# Side-chain recognition between a nanobody and RsfS

The target is the ribosomal silencing factor RsfS from Chloroflexota.

Target sequence: MLEHINNTTNNSASDAARLTLDVASEKNATDIILMDMRSVCSFTDYFVVATAESRRQMQALVDDIDDTLRKLGTKPNHIEGTTEGGWILLDYVDFIVHVFSPEERDNYQIERYWRNAPVIFKIQ

Starting nanobody, numbered sequentially along the chain: QVQLVESGGGLVQPGRSLRLSCAASGYTRPIPYMAWYRQAPGKQRELVASIFAGTLTDYADSVKGRFTISRDNGKNTVYLQMNSLKPEDTAVYYCNVRRHEYWGQGTQVTVSS

Predicted starting complex, target first:
Amino acid sequence: MLEHINNTTNNSASDAARLTLDVASEKNATDIILMDMRSVCSFTDYFVVATAESRRQMQALVDDIDDTLRKLGTKPNHIEGTTEGGWILLDYVDFIVHVFSPEERDNYQIERYWRNAPVIFKIQ
Amino acid sequence: QVQLVESGGGLVQPGRSLRLSCAASGYTRPIPYMAWYRQAPGKQRELVASIFAGTLTDYADSVKGRFTISRDNGKNTVYLQMNSLKPEDTAVYYCNVRRHEYWGQGTQVTVSS
């Protein structure tokens, strides 16, 4: 008998978001956080936010995230932004990945916009 | 100095439409969060709609399916298309950026026969 679990807790989206943190850490991104967005917005369940020190590192991180998640059957719905703009957004629907340059991370301060969202995990 | 200028309010009959706009000046970069709030007489200010980045939107339940928030690409201008207006939509509508930090002066929307 196959049943869908009627559960709003951790699932494949949470696992994919956590894997994305691991990928970012392996690529030497900094200020990596996972935020639970479920109580503060309707468009996604999680944010993963990371800082990459150069345009080249930013592009490499985005490519490795995309490649890693595709191998697990997870494809982005939408990718937005550029390395030149210092902010790339990968929209996986159930979670969203933000990759920032240091300057634009400081400029936008994404965490501040959703201060009430729990931070589940943080890698400095 | 940040300035927000709302426009597009007015008096309309129920069932009609209005389009609000809000231009933000004093910024040199795109503002990632822009929103519309409203305040009816005797009530608290409430979120109507917000847009994050280019396409990530959120709506109050009372306006879902009737109102649409949008923005110009590369500009700090946000719009609220309000269709199928009802008397309970009567309020002063405020533009907001950076979640509660900067507010416009408001534009009156009145829906009555």
């Amino acid at each position: 008998m196959l049943e869908h679990i009627n559960n709003t807790t951790n699932n494949s989206a949470s696992d994919a978001a956590r894997l994305t943190l691991d990928v970012a850490s392996e690529k030497n991104a900094t200020d990596i956080i996972l935020m639970d967005m479920r109580s503060v917005c309707s468009f996604t369940d999680y944010f993963v936010v990371a800082t990459a020190e150069s345009r080249r590192q930013m592009q490499a991180l985005v490519d490795d995230i995309d490649d890693t998640l595709r191998k697990l059957g997870t494809k982005p719905n939408h990718i937005e932004g550029t390395t030149e703009g210092g902010w790339i957004l990968l929209d996986y629907v159930d979670f969203i990945v933000h990759v920032f340059s240091p300057e634009e991370r400081d400029n936008y301060q994404i965490e501040r916009y959703w201060r009430n969202a729990p931070v589940i995990f943080k890698i400095q | 100095q940040v300035q927000l200028v709302e426009s597009g309010g007015g008096l309309v009959q129920p069932g009609r439409s209005l389009r609000l706009s809000c231009a933000a000046s004093g910024y040199t970069r795109p503002i990632p969060y822009m929103a519309w709030y409203r305040q009816a007489p005797g009530k608290q200010r409430e979120l109507v709609a917000s847009i994050f980045a280019g396409t990530l939107t959120d709506y109050a339940d009372s306006v879902k399916g009737r109102f649409t928030i949008s923005r110009d690409n590369g500009k700090n201008t946000v719009y609220l298309q309000m269709n199928s207006l009802k008397p309970e939509d009567t309020a002063v509508y405020y533009c907001n950026v950076r979640r509660h930090e900067y507010w416009g002066q408001g534009t009156q929307v009145t829906v009555s026969s």

All structures and outcomes here are computed predictions, not measurements, and real binding may differ.

## The CDR1 and CDR2 loops

The first design makes the replacements Arg29Tyr/Asp58Pro in the nanobody and scores far below the start. Arg29 originally forms a salt bridge with target Glu104 and a hydrogen bond to target Asn107, while Asp58 hydrogen-bonds to the backbone and side chain of target Ser42. The variant has no reliably predicted position on RsfS. Tyrosine lacks the positive charge and proline lacks the carboxylate, so either loss could be responsible.

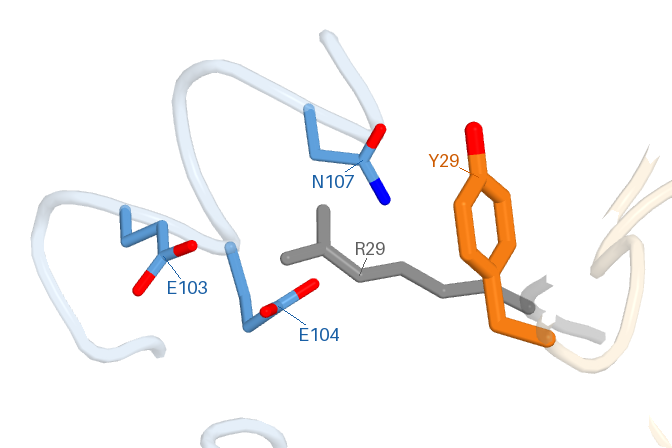
Arg29Tyr overlaid on the earlier pose, with the old side chain in gray, the new one in orange and target Glu103, Glu104 and Asn107 in blue. Only one of the repeated predictions is pictured each time, with dashes for its possible hydrogen bonds; the discussion ignores those that don't recur across predictions.

With Pro30Ile, in CDR1, the modelled interface is essentially unchanged. Proline only grazes target Tyr108, and isoleucine does the same, which suggests that this side chain contributes little. Binder Arg98 picks up a contact with target Tyr113, but the starting nanobody remains the running best.

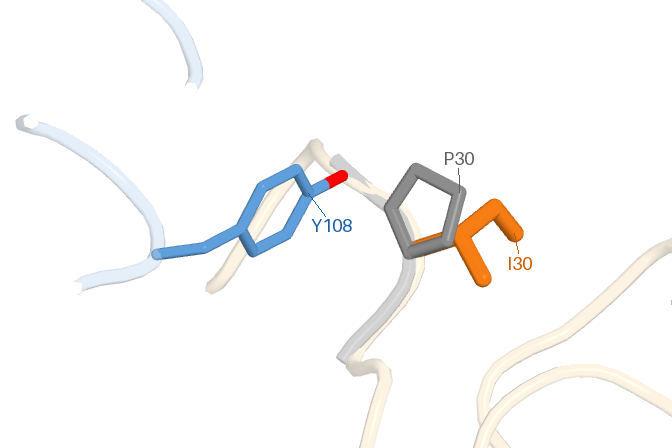
Pro30Ile beside target Tyr108.

Pro32Phe/Thr57Trp makes the modelled interface deteriorate sharply. Pro32 in CDR1 nestles against target Trp87, Tyr108 and Tyr113, whereas Thr57 in CDR2 only skims target Ser42 and Phe43. With a large ring at each position, no convincing complex emerges. Crowding is plausible, though it cannot be assigned to either replacement.

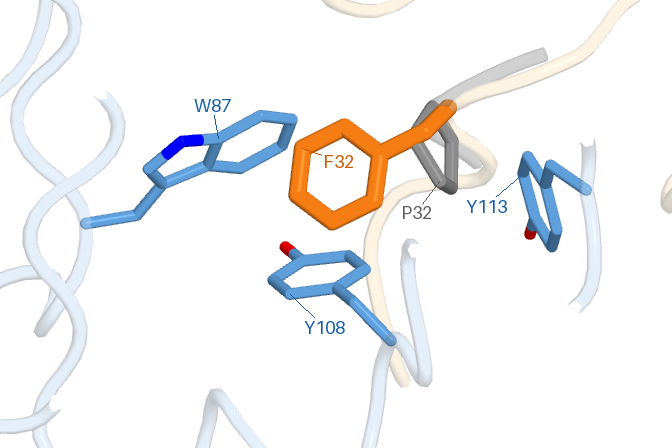
Pro32Phe overlaid on the earlier pose, among target Trp87, Tyr108 and Tyr113.

The CDR2 replacement Ala53Tyr scores far below the running best. The alanine methyl group lies just within reach of target Glu80, Trp87 and Leu89, and with tyrosine there the nanobody's placement becomes uncertain. A light contact need not mean spare room: the gap against these target strands is probably too shallow for a phenol ring.

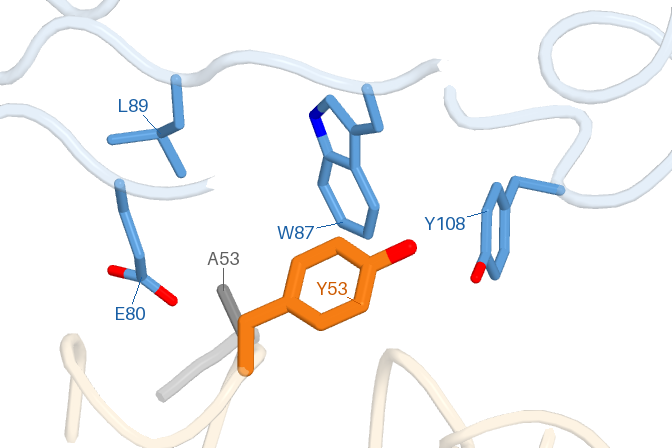
Ala53Tyr overlaid on the earlier pose, near target Glu80, Trp87, Leu89 and Tyr108.

When Pro32Trp is made alone, the modelled interface deteriorates severely. Proline's fit against target Trp87, Tyr108 and Tyr113 gives way to no dependable arrangement. This time position 32 is isolated as the cause, and the likely reason is that a broad, rigid indole cannot fit between the target's rings.

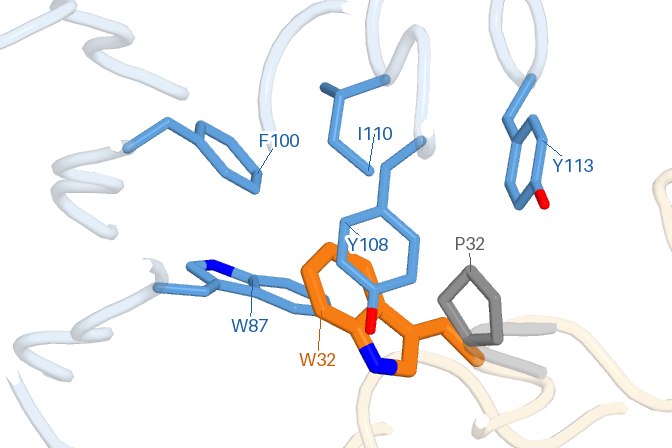
Pro32Trp overlaid on the earlier pose, among target Trp87, Phe100, Tyr108 and Tyr113.

Phe52Ile, in CDR2, scores far below the running best. Phe52 occupies a largely aromatic pocket formed by target Phe43, Phe47, Trp87, His98, Ile110 and Trp114, and the isoleucine variant cannot be placed with confidence. Hydrophobicity alone appears insufficient, perhaps because a shorter, branched side chain cannot reproduce the reach and flat face of the ring.

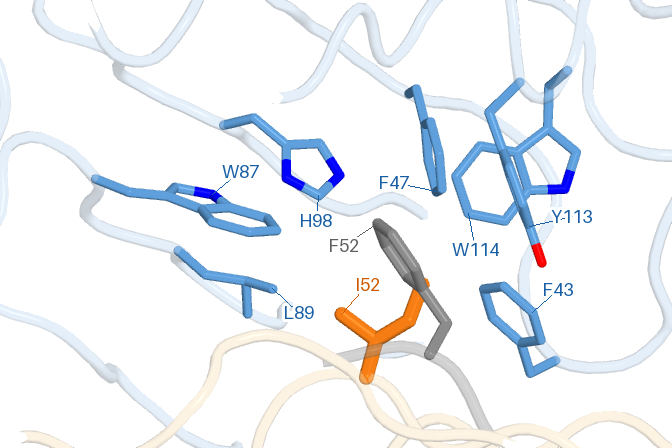
Phe52Ile with target Phe43, Phe47, Trp87, His98 and Trp114.

## Around target Ser42 and Tyr113

With Asp58Glu the modelled interface improves, and this design becomes the running best. Glutamate keeps the hydrogen bonds that aspartate makes to the backbone and side chain of target Ser42, and also lies against target Cys41, Ser42 and Phe43. Its extra methylene seems to bring the same polar group into a closer fit with this loop. In the binder's CDR3, Arg98 gains contact with target Tyr113, and Arg99 with target Trp114.

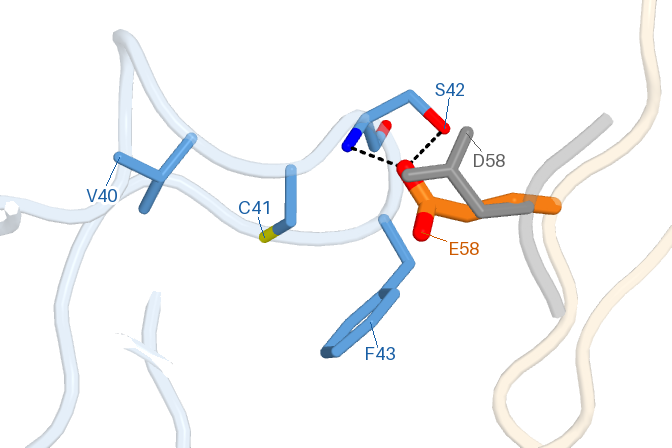
Asp58Glu beside target Val40, Cys41, Ser42 and Phe43.

Added to the Glu58 design, Phe52Arg/Arg99Met scores far below it. Beforehand, Phe52 fills the aromatic pocket, while Arg99 hydrogen-bonds to the backbone of target Tyr113 and rests on target Tyr113 and Trp114. Afterwards the prediction settles on no trustworthy complex. Burying a charge in the pocket should be costly, and methionine cannot donate arginine's hydrogen bonds, but the effects are not separated.

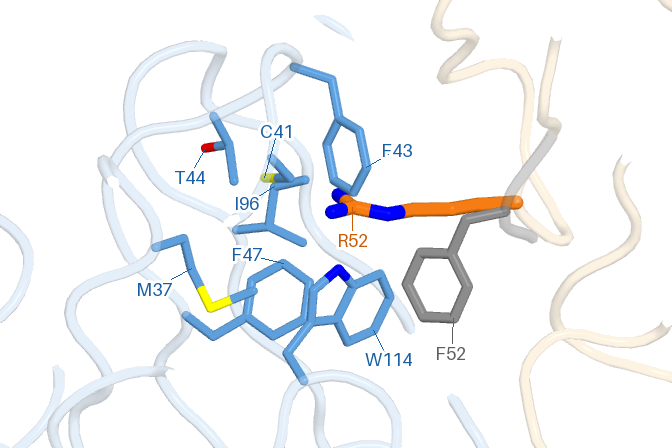
Phe52Arg overlaid on the earlier pose, near target Phe43, Phe47, Ile96 and Trp114.

Arg98Val, in CDR3, causes the modelled interface to deteriorate greatly. Valine still touches target Tyr113, as arginine does. The neighbouring binder residue Arg99 loses its packing against that tyrosine, while binder Thr55 gains a hydrogen bond to target Glu80. These modest shifts do not readily explain so large a fall.

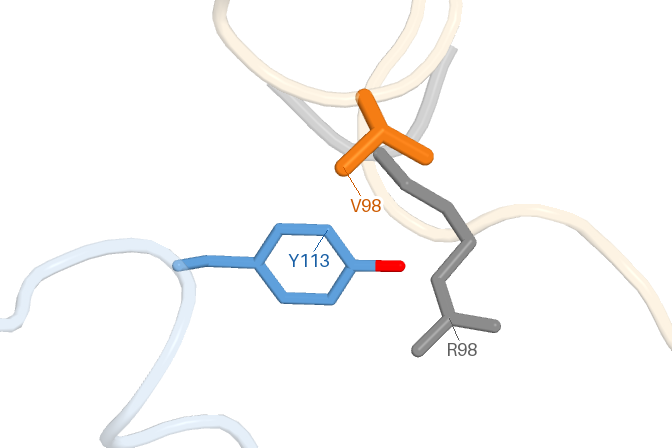
Arg98Val next to target Tyr113.

Pro32Leu scores above the running best and is carried forward with Glu58. Leucine retains proline's contacts with target Trp87 and Tyr108, and reaches target Phe100 in place of Tyr113. A flexible aliphatic chain may fit this aromatic recess where a large ring cannot.

The surroundings adjust too. The backbone of binder Pro30 now hydrogen-bonds to target Tyr108, and binder Arg98 to the backbone of target Asn107. Target Trp87 meets binder Ala53 and parts from binder Phe52, so some of the benefit may come from the loops resettling.

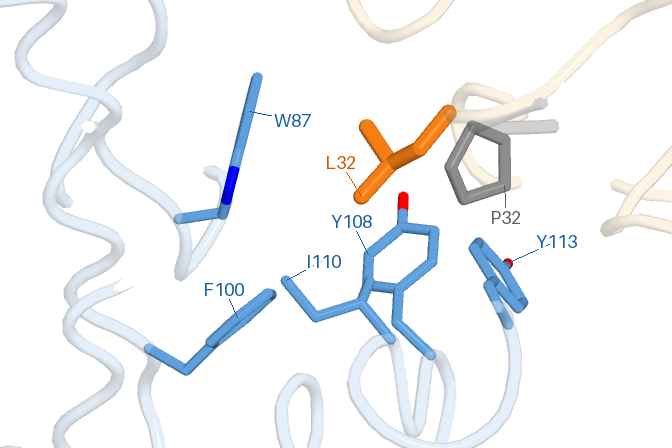
Pro32Leu among target Trp87, Phe100, Tyr108 and Tyr113.

The modelled interface deteriorates steeply with Glu58Ile/Arg98Glu. In the running best, Glu58 hydrogen-bonds to target Ser42, and Arg98 links the backbone of target Asn107 with target Tyr113. The variant has no well-defined docking. Isoleucine cannot make the polar contacts of Glu58, and glutamate is a poor partner for a backbone carbonyl, so both replacements may contribute.

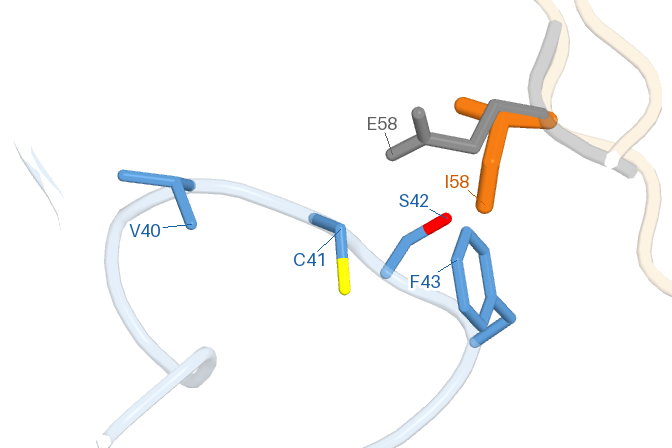
Glu58Ile overlaid on the earlier pose, beside target Val40, Cys41, Ser42 and Phe43.

Tyr33Phe, in CDR1, scores far below the running best. Tyr33 leans on target Tyr113, and removing only its hydroxyl leaves the complex without a reliable prediction. The contacts do not account for this, since the hydroxyl has no modelled hydrogen bond to the target. It might help to organize the nanobody's own loops.

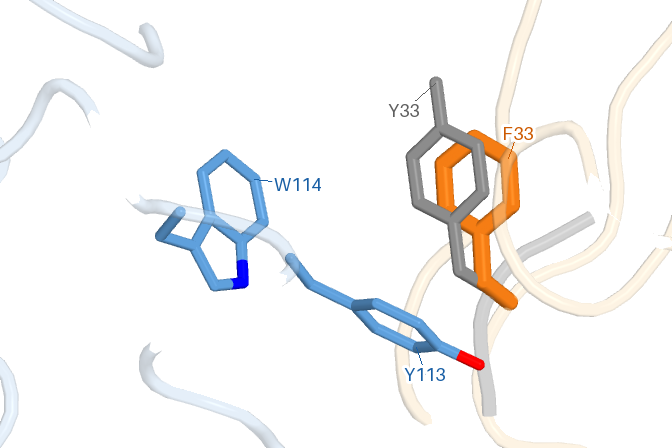
Tyr33Phe with target Tyr113 and Trp114.

## The helical surface around target Glu104 and Asn107

Arg29Leu/Glu58Asn brings a large deterioration in the modelled interface. In the running best, Arg29 forms salt bridges with target Glu103 and Glu104 and lies along target Asn107, while Glu58 holds the loop around target Ser42. No secure placement is found for the variant. Leucine cannot pair with the acidic patch, and asparagine is neutral and shorter than glutamate, so either change could matter.

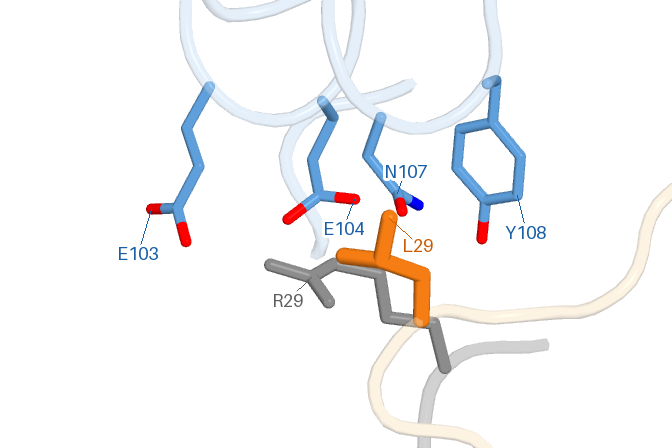
Arg29Leu overlaid on the earlier pose, near target Glu103, Glu104, Asn107 and Tyr108.

The CDR1 pair Arg29His/Leu32Val also scores far below the running best. The salt bridges of Arg29 and the fit of Leu32 against target Trp87, Phe100 and Tyr108 give way to an uncertain complex. Both new side chains are shorter, and histidine is mostly uncharged at neutral pH. They may fall short of their partners, although neither is tested alone.

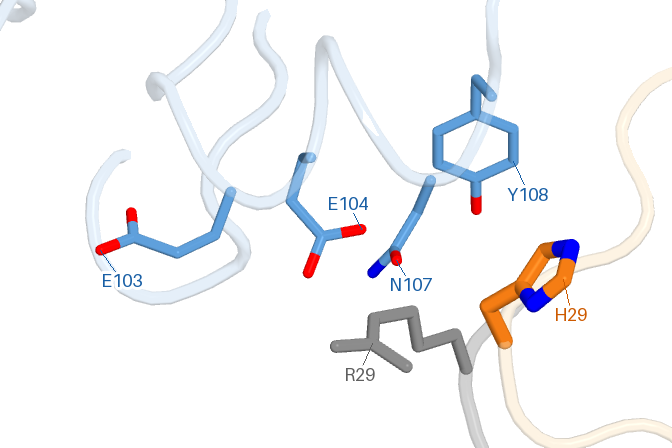
Arg29His with target Glu103, Glu104, Asn107 and Tyr108.

Arg98Ile scores about level with the running best and is not carried forward. Isoleucine gives up the hydrogen bond to the backbone of target Asn107 but stays against target Tyr113, and binder Arg29 gains contact with target Tyr108. In this background, which includes Leu32, the charge and hydrogen bond at position 98 appear dispensable.

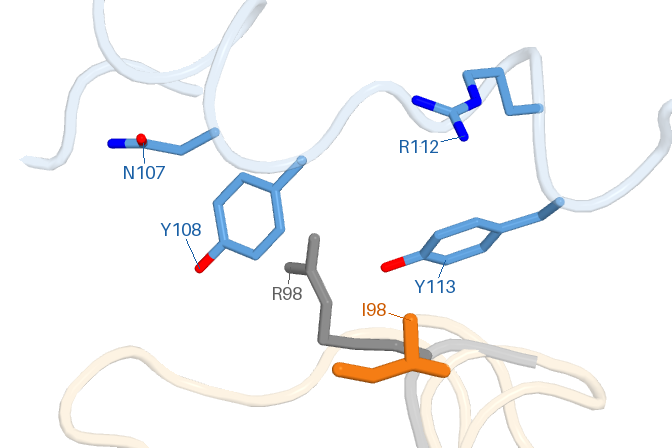
Arg98Ile near target Asn107, Tyr108, Arg112 and Tyr113.

## The target's strands and the CDR3 contact

With Phe52Tyr/Leu56Asn, both in CDR2, the design scores below the running best. Tyr52 stays in the pocket, hydrogen-bonds to target His98 and touches target Ile96, but loses phenylalanine's contacts with target Ile110 and Tyr113. Asn56 keeps leucine's contact with target Phe43 and trades target Ile96 for a hydrogen bond to target Asp91.

Elsewhere, binder Arg98 and Glu101 gain hydrogen bonds to target Tyr113, while binder Tyr33 and Ala53 lose their packing against target Tyr113 and Trp87, respectively. The added polar contacts apparently fail to repay the lost nonpolar ones, perhaps because polar groups must shed water to enter the interface.

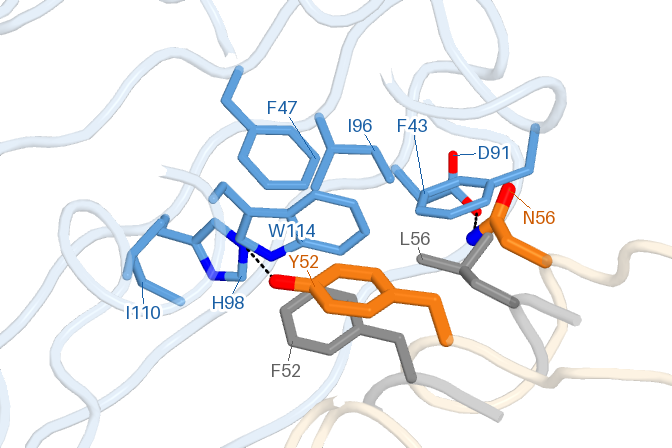
Phe52Tyr/Leu56Asn with target Phe43, Phe47, Asp91, Ile96, His98 and Trp114.

Under Arg98Pro/Arg99Pro the modelled interface deteriorates drastically. Pro98 still meets target Tyr113, but the arginines' hydrogen bonds to the target backbone are gone. Pro99 leaves target Tyr113 and Trp114 and merely brushes target Gln109 and Arg112.

The disturbance reaches the binder's CDR2, where Phe52 exchanges target Tyr113 for Leu89, Gly54 loses its backbone hydrogen bond to target Glu80, and Glu58 loses its bond to the backbone of target Ser42. Consecutive prolines may reshape CDR3 enough to shift the whole nanobody.

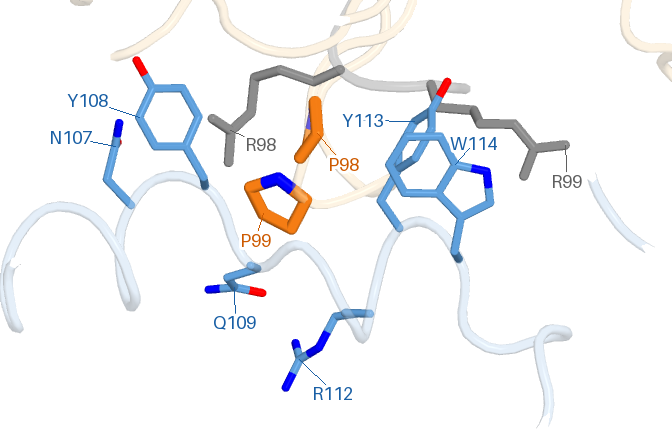
Arg98Pro/Arg99Pro near target Asn107, Gln109, Arg112, Tyr113 and Trp114.

Gly54Leu/Arg98Val improves the modelled interface, and both replacements join the running best. Leu54 preserves glycine's backbone hydrogen bond to target Glu80 and adds packing against it, while binder Thr55 comes to rest on target His78. Val98 keeps contact with target Tyr113 and loses the bond to target Asn107.

The added packing on the target's strand is a plausible source of the gain, but Gly54Leu is never tested alone. Arg98Val scores very poorly in the earlier background with Pro32 and Gly54, so its effect seems to depend on the rest of the nanobody.

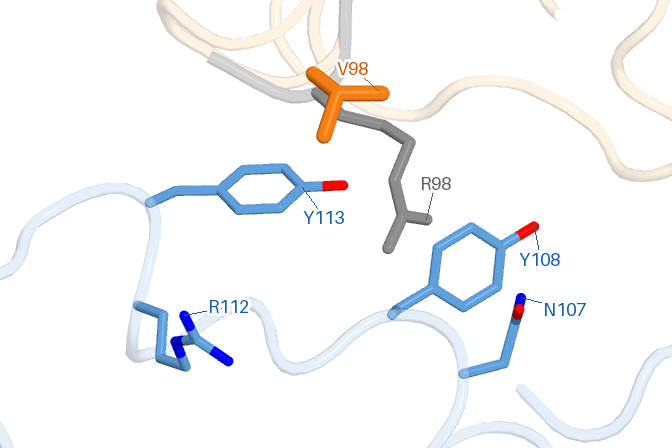
Arg98Val near target Asn107, Tyr108, Arg112 and Tyr113.

Leu56Trp scores far below this running best. Leu56 sits against target Phe43 and Ile96, and with tryptophan the prediction no longer finds a credible complex. The patch suits a nonpolar side chain, but probably lacks room for an indole.

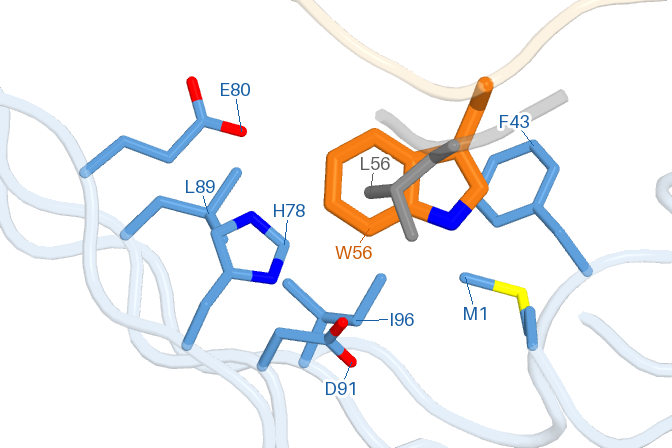
Leu56Trp with target Phe43, His78, Leu89, Asp91 and Ile96.

## The interface as a whole

The best design overall carries Pro32Leu/Gly54Leu/Asp58Glu/Arg98Val. It scores far above the starting nanobody, and its interface is predicted with confidence.

Final sequence: QVQLVESGGGLVQPGRSLRLSCAASGYTRPILYMAWYRQAPGKQRELVASIFALTLTEYADSVKGRFTISRDNGKNTVYLQMNSLKPEDTAVYYCNVVRHEYWGQGTQVTVSS

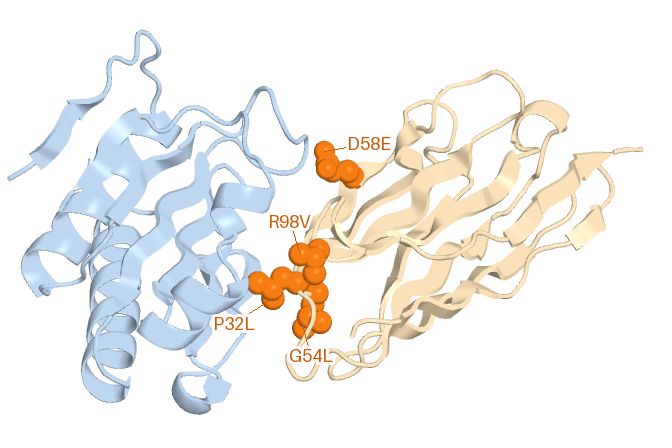
The final complex, with the target in pale blue, the nanobody in pale orange and the side chains that differ from the start as orange spheres.

The predictions favor a binder with a closely fitted nonpolar centre. Phenylalanine at binder position 52 fills the pocket of target Phe43, Phe47, His98, Tyr113 and Trp114. Leucine suits position 32, against target Trp87 and Tyr108, and position 56, against target Phe43 and Ile96. Position 53 does best as the small alanine, and position 33 as tyrosine with its hydroxyl intact.

Around that centre, they favor long polar side chains on the binder: Arg29 for target Glu103 and Glu104, Glu58 for target Ser42, and Arg99 for the backbone of target Tyr113. The case for these arginines rests on their contacts and on paired replacements. The backbone of binder position 54 bonds to target Glu80, where leucine adds packing. Position 98 can meet target Tyr113 with arginine or, in some backgrounds, a branched aliphatic residue.

The predictions disfavor bulky rings at binder positions 32, 53 and 56, and isoleucine in place of Phe52. They also disfavor combinations that make the centre more polar, strip the charges from positions 29, 58 and 99, or put consecutive prolines in CDR3.